# Minibinder mutations against an IS110-family transposase

The target is an IS116/IS110/IS902 transposase C-terminal domain-containing protein from Gammaproteobacteria, and the sequence used may be a single domain of it.

Target sequence: MQAITRFDDEIKTLYKQHSDRAIFDSLPGAGPQLAPRLLAAMGSNRDRYKCAADIQKYAGIAPVTERSGKKEWIHWRYSCTKFLRQTFVEWAGLSVRYSFWAKAYYRQQEAKGKPHNTIIRSLAFKWIRILFRCWKTHTPYDESTYLIALKSKGSPLLKFAVESEL

The site is largely helical. It runs from a face bearing target Phe7, Ile11 and Leu14, past Ala40, to Phe83 and the neighboring loop around Arg77. Charged residues border it, including target Arg6, Asp8, Glu10 and Lys82.

Starting binder, 75 residues: QDYSLEDLLLFFLLQMYFYIHRHHDDDDDDDDSKEVAKELLKEFKKRAKEYMEKNGQDVNKSMKKIEKLFYEAVQ

Predicted structure:
């Protein structure tokens, strides 16, 4: 479909030119499909979100009756929330294949009997905190640096990952 | 508050694309998704106008390009 290809081409062009591209290129599991969506979710204005919890709330579901009398605004808010939620949830799911700590987290939670969607939602919340820090500080994600930080804090996650490989 | 031009264009282009190409696996119907995409275009034009007024930069060419992409995608 030629119209879809022109959409994709324009998205790639705008993404390639964006000054924050390096941050989103660095995210494990994002790839060419999700990296532009994640960038669009964050924007470049570092005042847009005060903390990671703001992002987590905007990616959540708000009740429809919250804004009676402003039907157009309520519809728009659901559109943003659904776009954001799908973007972060899809990324978290893909990250299990491409990030050692994300895979370790998934397996640890799975061993506790947690259902898939519960694990992915929790993983998405963790990724949002990481992305917020990278985005706020203009610093690409570095898996090795993150793993070193987890090790220096004595994270049970790294212990679980090492033991399960043995 | 402040959008870069790239942020404004990417944000609305990706959201419109997301809703134009959605399938029936969500809690919304297909016609609802297309109506969301139409409302996104309307909001984009409003925000682009606000951007031009605030920054003194003419972005009408970019607005028409995105509008053209939208109508080509929905027929």
């Amino acid at each position: 479909m030629q119209a879809i290809t022109r959409f994709d081409d324009e998205i790639k062009t705008l993404y390639k030119q964006h000054s924050d591209r390096a941050i989103f290129d660095s995210l494990p599991g994002a790839g060419p499909q999700l990296a532009p969506r994640l960038l669009a979710a964050m924007g470049s204005n570092r005042d847009r979100y005060k903390c990671a919890a703001d992002i987590q709330k905007y990616a959540g579901i708000a009740p429809v009756t919250e804004r009676s009398g402003k039907k157009e605004w309520i519809h728009w808010r659901y559109s943003c929330t659904k776009f954001l939620r799908q973007t972060f949830v899809e990324w978290a799911g893909l990250s299990v294949r491409y990030s050692f700590w994300a895979k370790a987290y998934y397996r640890q939670q799975e061993a506790k009997g947690k259902p898939h969607n519960t694990i992915i939602r929790s993983l998405a919340f963790k990724w949002i905190r990481i992305l917020f820090r990278c985005w706020k500080t203009h610093t690409p994600y570095d898996e090795s640096t993150y793993l070193i930080a987890l090790k220096s804090k004595g994270s049970p996650l790294l212990k679980f990952a090492v033991e399960s490989e043995l | 508050q402040d959008y870069s031009l790239e942020d404004l264009l990417l944000f609305f282009l990706l959201q419109m694309y997301f809703y134009i190409h959605r399938h029936h696996d969500d809690d919304d119907d297909d016609d609802d998704s297309k109506e969301v995409a139409k409302e996104l275009l309307k909001e984009f034009k409003k925000r682009a106008k606000e951007y031009m007024e605030k920054n003194g930069q003419d972005v009408n060419k970019s607005m028409k390009k995105i509008e053209k992409l939208f109508y080509e995608a929905v027929q």

The binder's first helix lies along this site, with its second and third helices touching the edges. All structures and binding effects here are computational predictions, with no experimental measurements behind them. Mutations are always in the binder, and each mutant is built on and compared with the best design so far.

## E39Y

E39Y is predicted to be neutral for binding. Binder Glu39, in the second helix, sits near the like charge of target Glu72. Tyrosine removes that pairing and rests against target Glu72 and Trp76, but the apparently better match brings no benefit. The starting design stays in place.

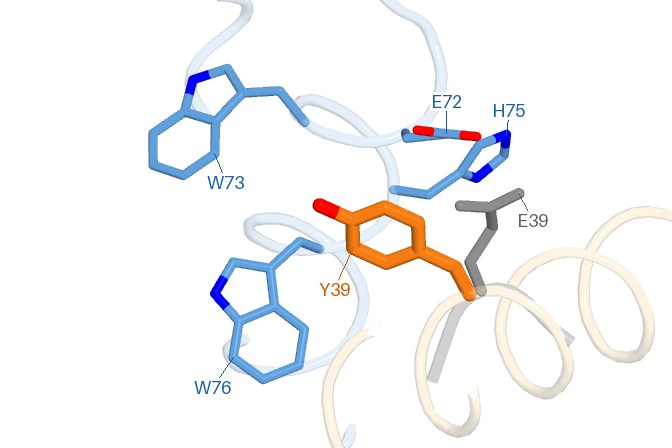
E39Y near target Glu72 and Trp76, with the old side chain in gray, the new one in orange and target residues in blue. Here and below, any dashes link polar atoms that lie close in one sampled model; the discussion ignores those that don't recur across predictions.

## L10F

Introduced into the starting design, L10F produces a predicted loss in binding. Binder Leu10, in the first helix, nestles against target Ile11 and Leu14. With phenylalanine the binder cannot be placed reliably, so the new contacts are unknown. The rigid ring may be too bulky for this spot, and leucine stays.

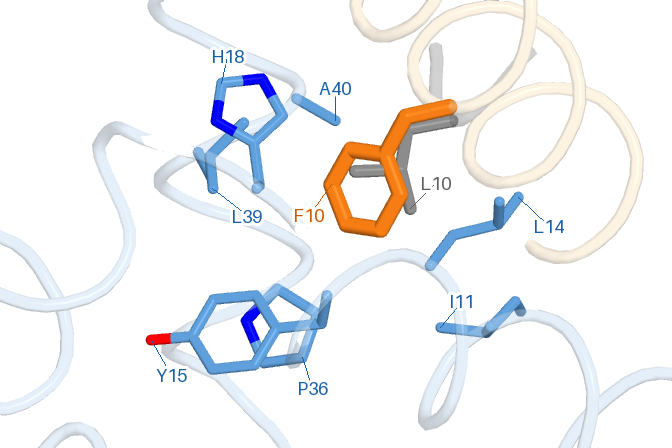
L10F among target Ile11, Leu14, Leu39 and Ala40.

## R22F + F70A

The computed binding call for R22F + F70A is a loss. Binder Arg22, in a loop, lies near the like charge of target Lys82, while binder Phe70, in the third helix, only grazes target Phe7. The mutant's position on the target is uncertain, and the two effects cannot be separated. Neither mutation is kept.

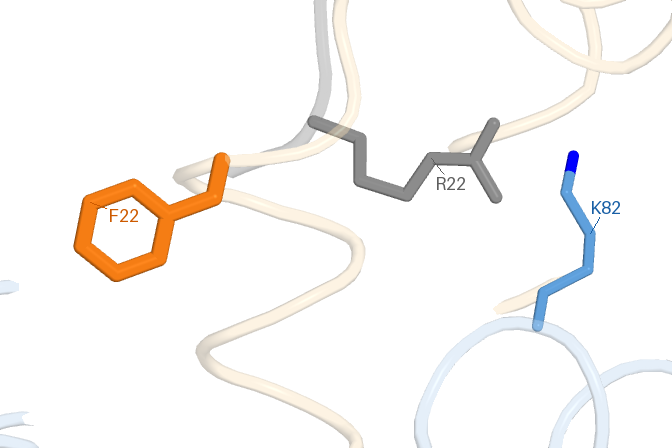
R22F beside target Lys82.

## Y3E + L14A

Y3E + L14A is predicted to be strongly favorable for binding. Binder position 3, in the opening loop, has no stable target contact as either residue. Binder Leu14, in the first helix, touches target Ile11, Pro36, Arg37 and Phe83, whereas alanine reaches only Phe83.

Meanwhile, binder Leu10 gains contact with target Leu39 and Ala40. A backbone hydrogen bond to target Asn45 passes from binder Asp2 to Gln1, and binder Tyr17 loses its hydrogen bond to target Asp8. The smaller alanine may let the helix seat better, though neither mutation is tested alone. Both are carried forward.

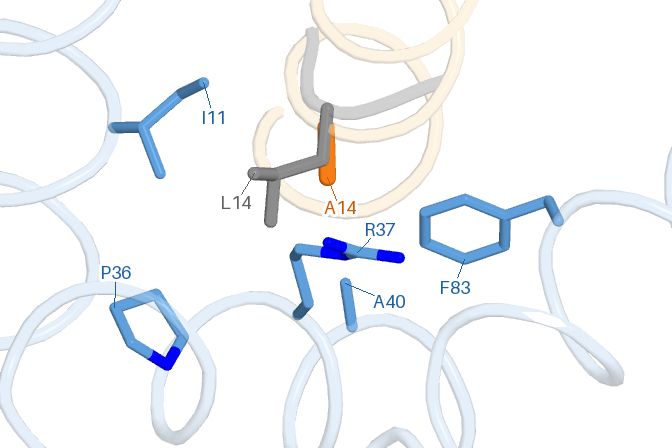
L14A facing target Ile11, Pro36, Arg37, Ala40 and Phe83.

## Q15E + Y17R

Introduced into the best design so far, Q15E + Y17R produces a predicted gain in binding. Both positions are in the first helix. Binder Gln15 simply leans on target Phe83. Glutamate keeps that contact and adds a salt bridge to target Arg77, with hydrogen bonds to Ser79 and the Cys80 backbone.

Binder Arg17 covers target Ile4, Phe7, Asp8 and Ile11 as tyrosine does, and also forms a salt bridge with Asp8. Its long stem and charged tip suit a hydrophobic patch with an acidic edge. Both mutations are kept.

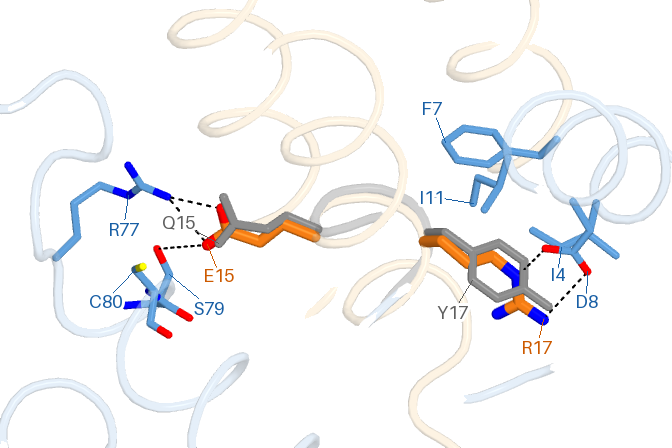
Y17R near target Ile4, Phe7, Asp8 and Ile11, and Q15E near target Arg77, Ser79 and Cys80.

## F11K + L69P

The predicted binding call for F11K + L69P is a loss. Binder Phe11, in the first helix, lies against target Trp73 and Cys80. Lysine gives this up and brings a positive charge near target Arg48. In the third helix, Pro69 keeps leucine's contacts with target Arg6 and Phe7 but trades Glu10 for Ala3. Binder Glu15 also loses its hydrogen bonds. Lost packing, repulsion or helix distortion by proline could each contribute, and the pair is dropped.

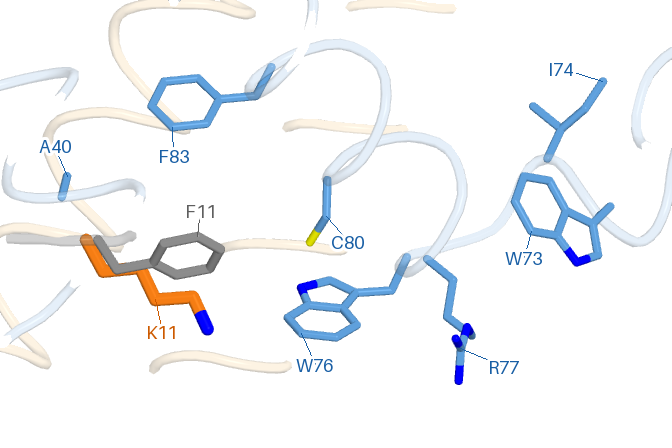
F11K near target Trp73, Ile74, Arg77 and Cys80.

## F70P

F70P is predicted to be strongly unfavorable for binding. Binder Phe70 only brushes target Phe7, and proline makes no lasting contact. Farther away, binder Glu15 loses its hydrogen bonds and Tyr19 its packing against target Ser79, while binder Phe12 and Arg47 meet target Trp76. These distant changes suggest that proline disturbs the third helix and the fold it supports. Phe70 stays.

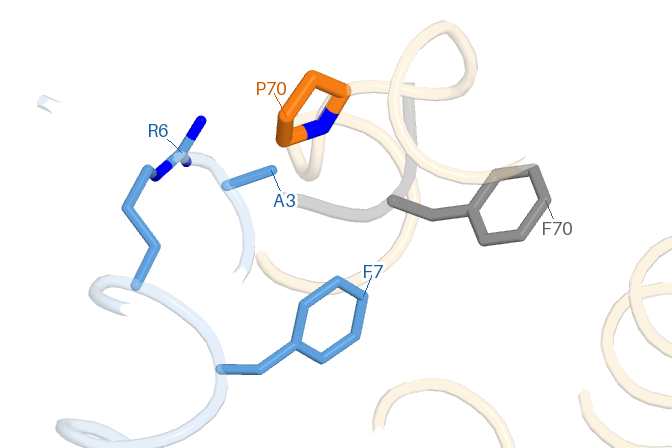
F70P near target Ala3, Arg6 and Phe7.

## K65G

Introduced into the best design so far, K65G produces a modelled loss in binding. Binder Lys65, in the third helix, lies along target Glu10 and forms a salt bridge with it. Glycine does neither, and binder Arg17 also loses packing against target Asp8. The missing charge pair is a likely cause, perhaps compounded by glycine's tendency to loosen helices. Lysine is retained.

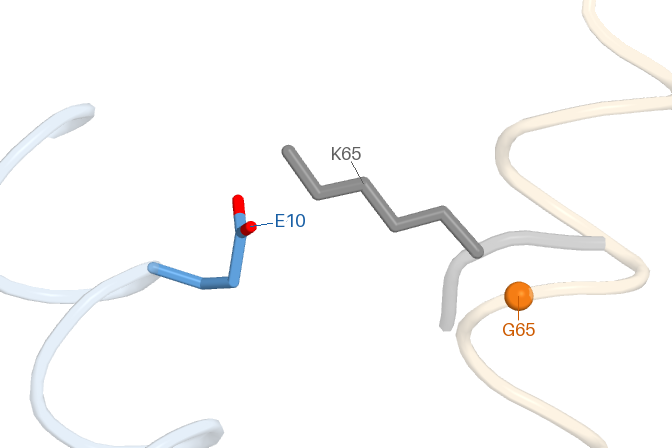
K65G opposite target Glu10.

## R17Y

The computed binding call for the reversion R17Y is a loss. Tyrosine still touches target Ile4, Phe7, Asp8 and Ile11, but cannot form the salt bridge with Asp8. Because this mutation comes alone, it shows that binder Arg17 contributes in its own right, probably through its charge. Arginine stays.

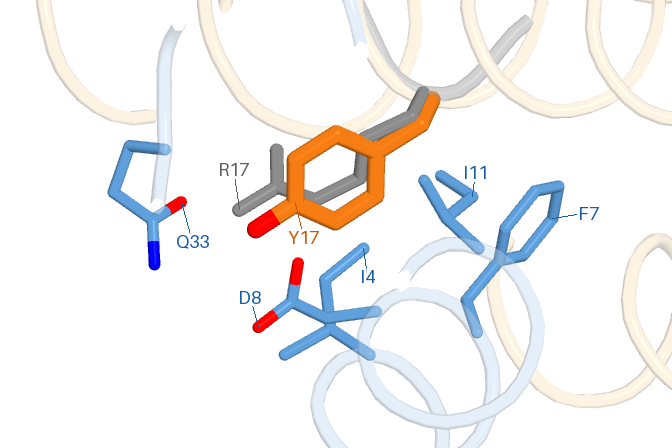
R17Y against target Ile4, Phe7, Asp8 and Ile11.

## L8I + E15Q

L8I + E15Q is expected to be neutral for binding. Binder position 8, in the first helix, has no persistent target contact either way. Gln15 keeps touching target Phe83 but lacks glutamate's bonds to target Arg77, Ser79 and Cys80. Unless L8I compensates, those polar contacts add little, perhaps because they only replace bonds to water. This points to Arg17 as the main source of the earlier paired gain. The mutant is not adopted.

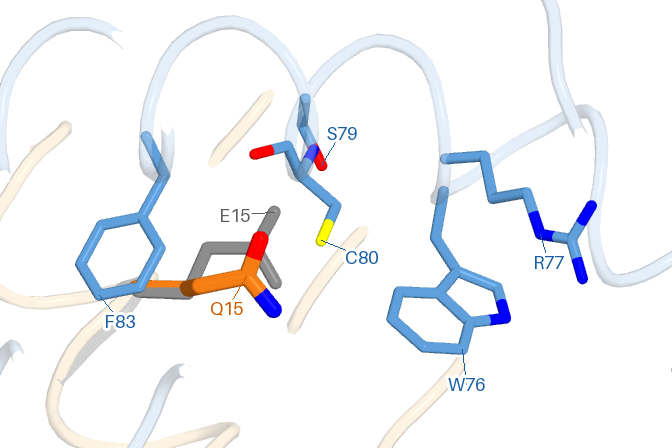
E15Q near target Arg77, Ser79, Cys80 and Phe83.

## E15M + I20A

Introduced into the best design so far, E15M + I20A produces a predicted loss in binding. Binder Met15 exchanges glutamate's polar bonds for packing against target Trp76 and Cys80, while keeping Phe83. Just past the first helix, binder Ile20 rests on target Phe7, whereas alanine only skims target Ile4.

Binder Phe11 also loses target Cys80, and new contacts with target Trp76 and Glu72 do not make up the difference. Since glutamine seems tolerated at position 15, uncovering Phe7 is a plausible cause, but methionine may share the blame. Neither is kept.

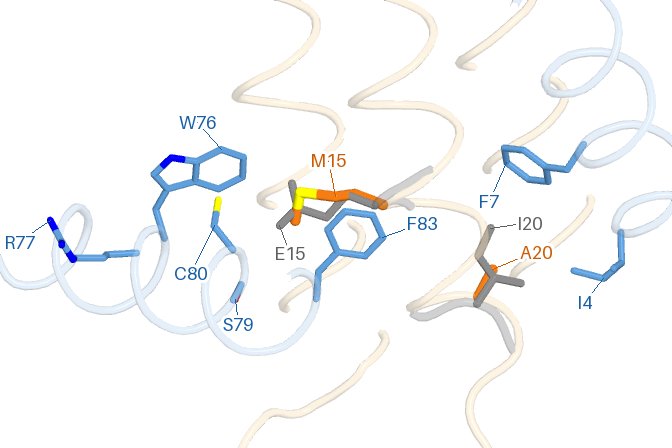
E15M near target Trp76, Cys80 and Phe83, and I20A near target Ile4 and Phe7.

## L13F

The modelled binding call for L13F is a loss. Binder Leu13, in the first helix, fits against target Phe7, Glu10 and Ile11, and phenylalanine additionally reaches target Leu14. However, binder Leu69 loses target Glu10, and binder Lys68 comes near the like charge of target Arg6. The larger ring may be nudging the third helix aside. Leucine remains.

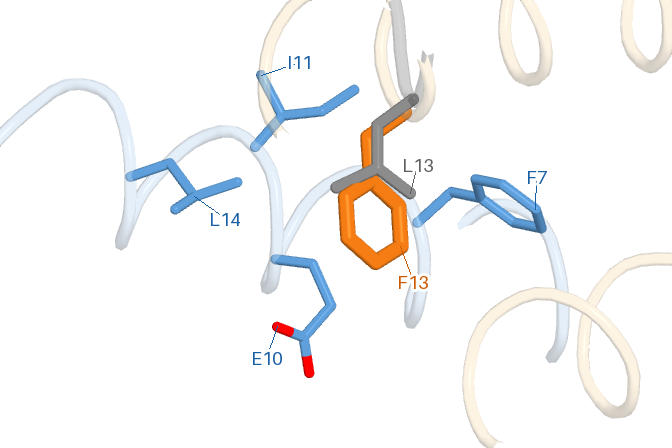
L13F against target Phe7, Glu10, Ile11 and Leu14.

## F11D + L69M

F11D + L69M is predicted to be unfavorable for binding. Binder Asp11 forms a salt bridge with target Arg77 but abandons phenylalanine's packing against target Trp73 and Cys80, and binder Glu15 loses its hydrogen bonds. Met69 preserves leucine's contacts with target Arg6, Phe7 and Glu10. Both charges at position 11 accompany a loss, suggesting that it needs hydrophobic bulk, although each comes with a mutation at 69. The pair is discarded.

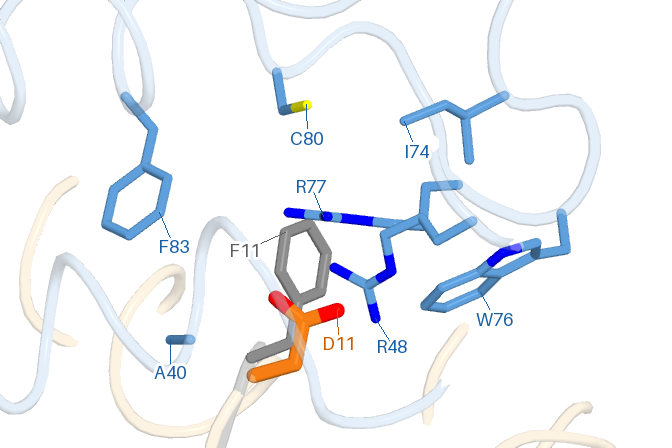
F11D near target Arg48, Arg77, Cys80 and Phe83.

## L10T

Introduced into the best design so far, L10T produces a large predicted loss in binding. Binder Leu10 spans target Ile11, Leu14, Leu39 and Ala40, while threonine reaches only Ala40. The shorter, polar side chain probably leaves this hydrophobic pocket underfilled. Together with L10F, this suggests a close fit for leucine, which stays.

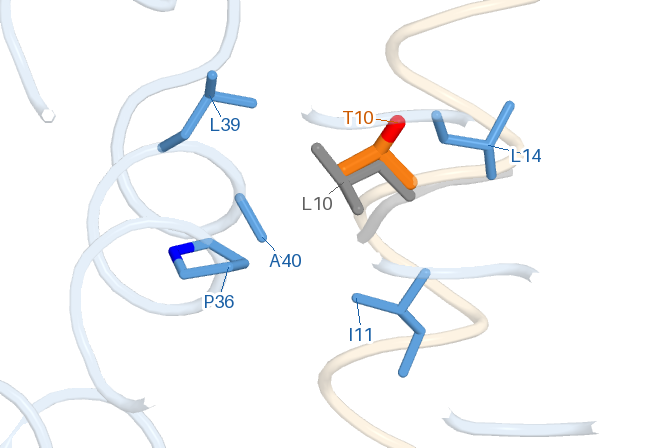
L10T among target Ile11, Leu14, Leu39 and Ala40.

## L40I

The predicted binding call for L40I is a gain. Binder position 40, in the second helix, makes only glancing contact with target Arg77 and Ser79 as either residue. Binder Glu43 gains packing against target Arg77, while binder Leu9 loses target Leu14. These small shifts do not clearly explain the result. Ile40 is carried forward.

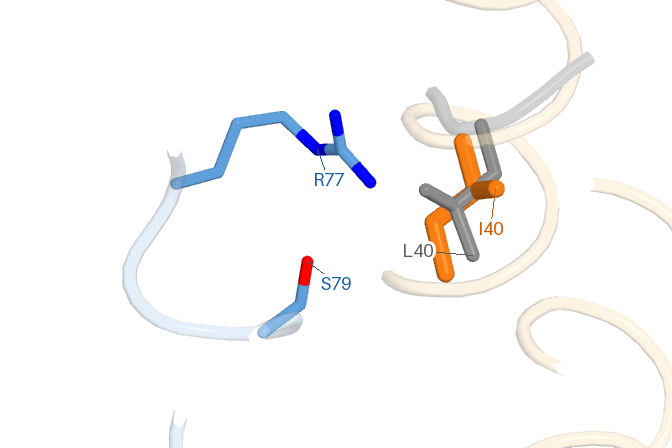
L40I beside target Arg77 and Ser79.

## Y19W

Y19W is computed to be neutral for binding. Binder Tyr19, at the end of the first helix, hydrogen bonds to the target Ser79 backbone and lies against Ser79 and Lys82. Tryptophan, also an aromatic hydrogen bond donor, does the same. Binder Ile40 settles against target Ser79, while binder Arg17 and His21 lose packing against target Asp8 and Ile4, respectively. Tyrosine is retained.

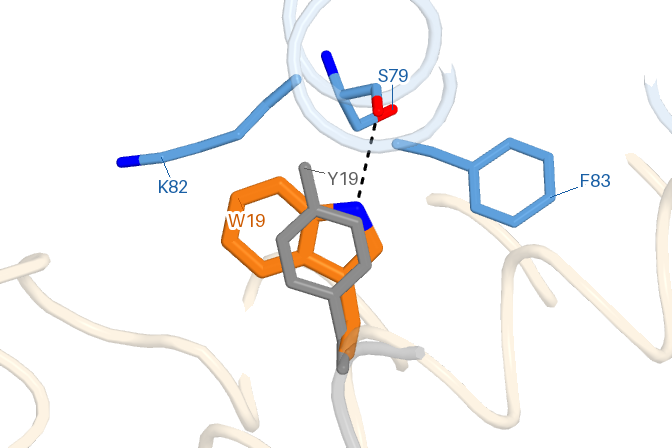
Y19W near target Ser79, Lys82 and Phe83.

## F18Y + Y19W

Introduced into the best design so far, F18Y + Y19W produces no net change in predicted binding. In the first helix, binder Tyr18 contacts target Lys82, Phe83 and Gln86 just as phenylalanine does, and its hydroxyl gains no hydrogen bond. Trp19 again matches tyrosine's contacts. Since Y19W alone is neutral, F18Y appears to make little difference too. Neither is adopted.

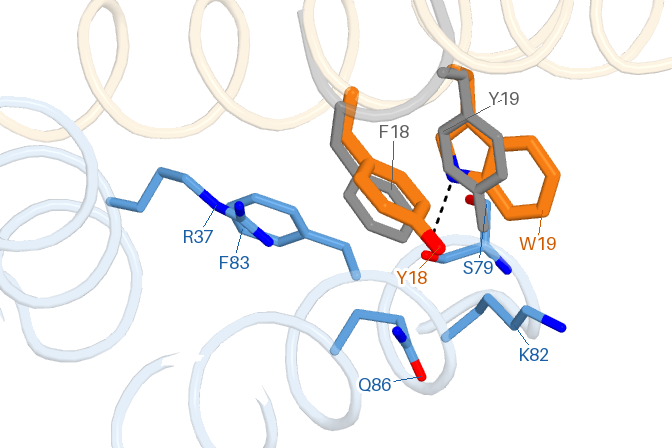
F18Y + Y19W near target Ser79, Lys82, Phe83 and Gln86.

## L10R + Y19F

The computed binding call for L10R + Y19F is a loss. Binder Arg10 hydrogen bonds to the target Leu14 backbone and touches Leu14, His18 and Ala40, but gives up leucine's contacts with target Ile11 and Leu39. Binder Phe19 keeps its packing but cannot hydrogen bond to target Ser79. A charge in the hydrophobic pocket and the missing hydroxyl could both matter. The pair is not kept.

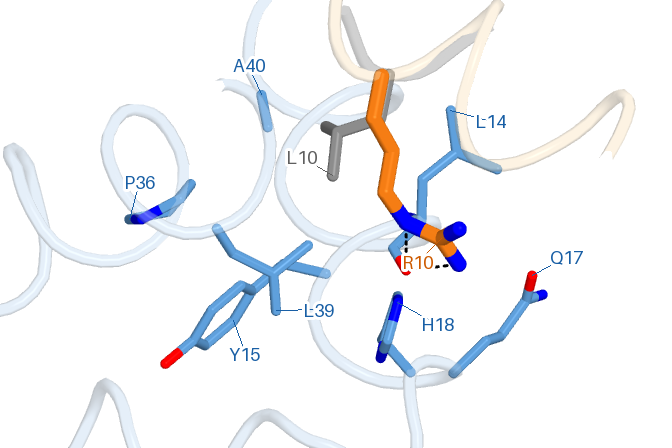
L10R near target Leu14, His18, Leu39 and Ala40.

## Resulting design

The best design overall carries Y3E + L14A + Q15E + Y17R + L40I. It is predicted to bind far better than the start, with a confidently modelled interface. In this complex, binder Glu3 also forms a salt bridge with target Arg48 and touches target Trp73.

Final sequence: QDESLEDLLLFFLAEMRFYIHRHHDDDDDDDDSKEVAKEILKEFKKRAKEYMEKNGQDVNKSMKKIEKLFYEAVQ

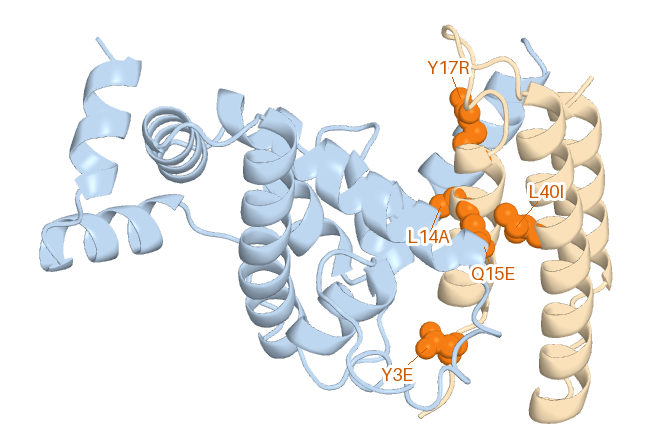
The final complex, with the target in pale blue, the binder in pale orange and side chains that differ from the start as orange spheres.

## What this target wants from a binder

The predictions favor a first helix with closely fitted hydrophobic side chains. Binder Leu10 suits the pocket formed by target Ile11, Leu14, Leu39 and Ala40, and binder Leu13 suits the surface beside target Phe7. Evidence from paired mutations also supports a small residue at binder position 14, phenylalanine at 11 and isoleucine at 20. Isoleucine is preferred to leucine at 40, for unclear reasons.

Positive side chains are favored opposite the target's acidic edge, with binder Arg17 meeting target Asp8 and binder Lys65 meeting target Glu10. There is more freedom near target Ser79 and Phe83, where binder position 15 appears to accept glutamate or glutamine, 18 phenylalanine or tyrosine, and 19 tyrosine or tryptophan.

The predictions argue against phenylalanine at binder positions 10 and 13, threonine at 10, proline or glycine in the third helix, and probably a charge at 11. They favor preserving the hydrophobic fit and the supporting helices over simply adding contacts.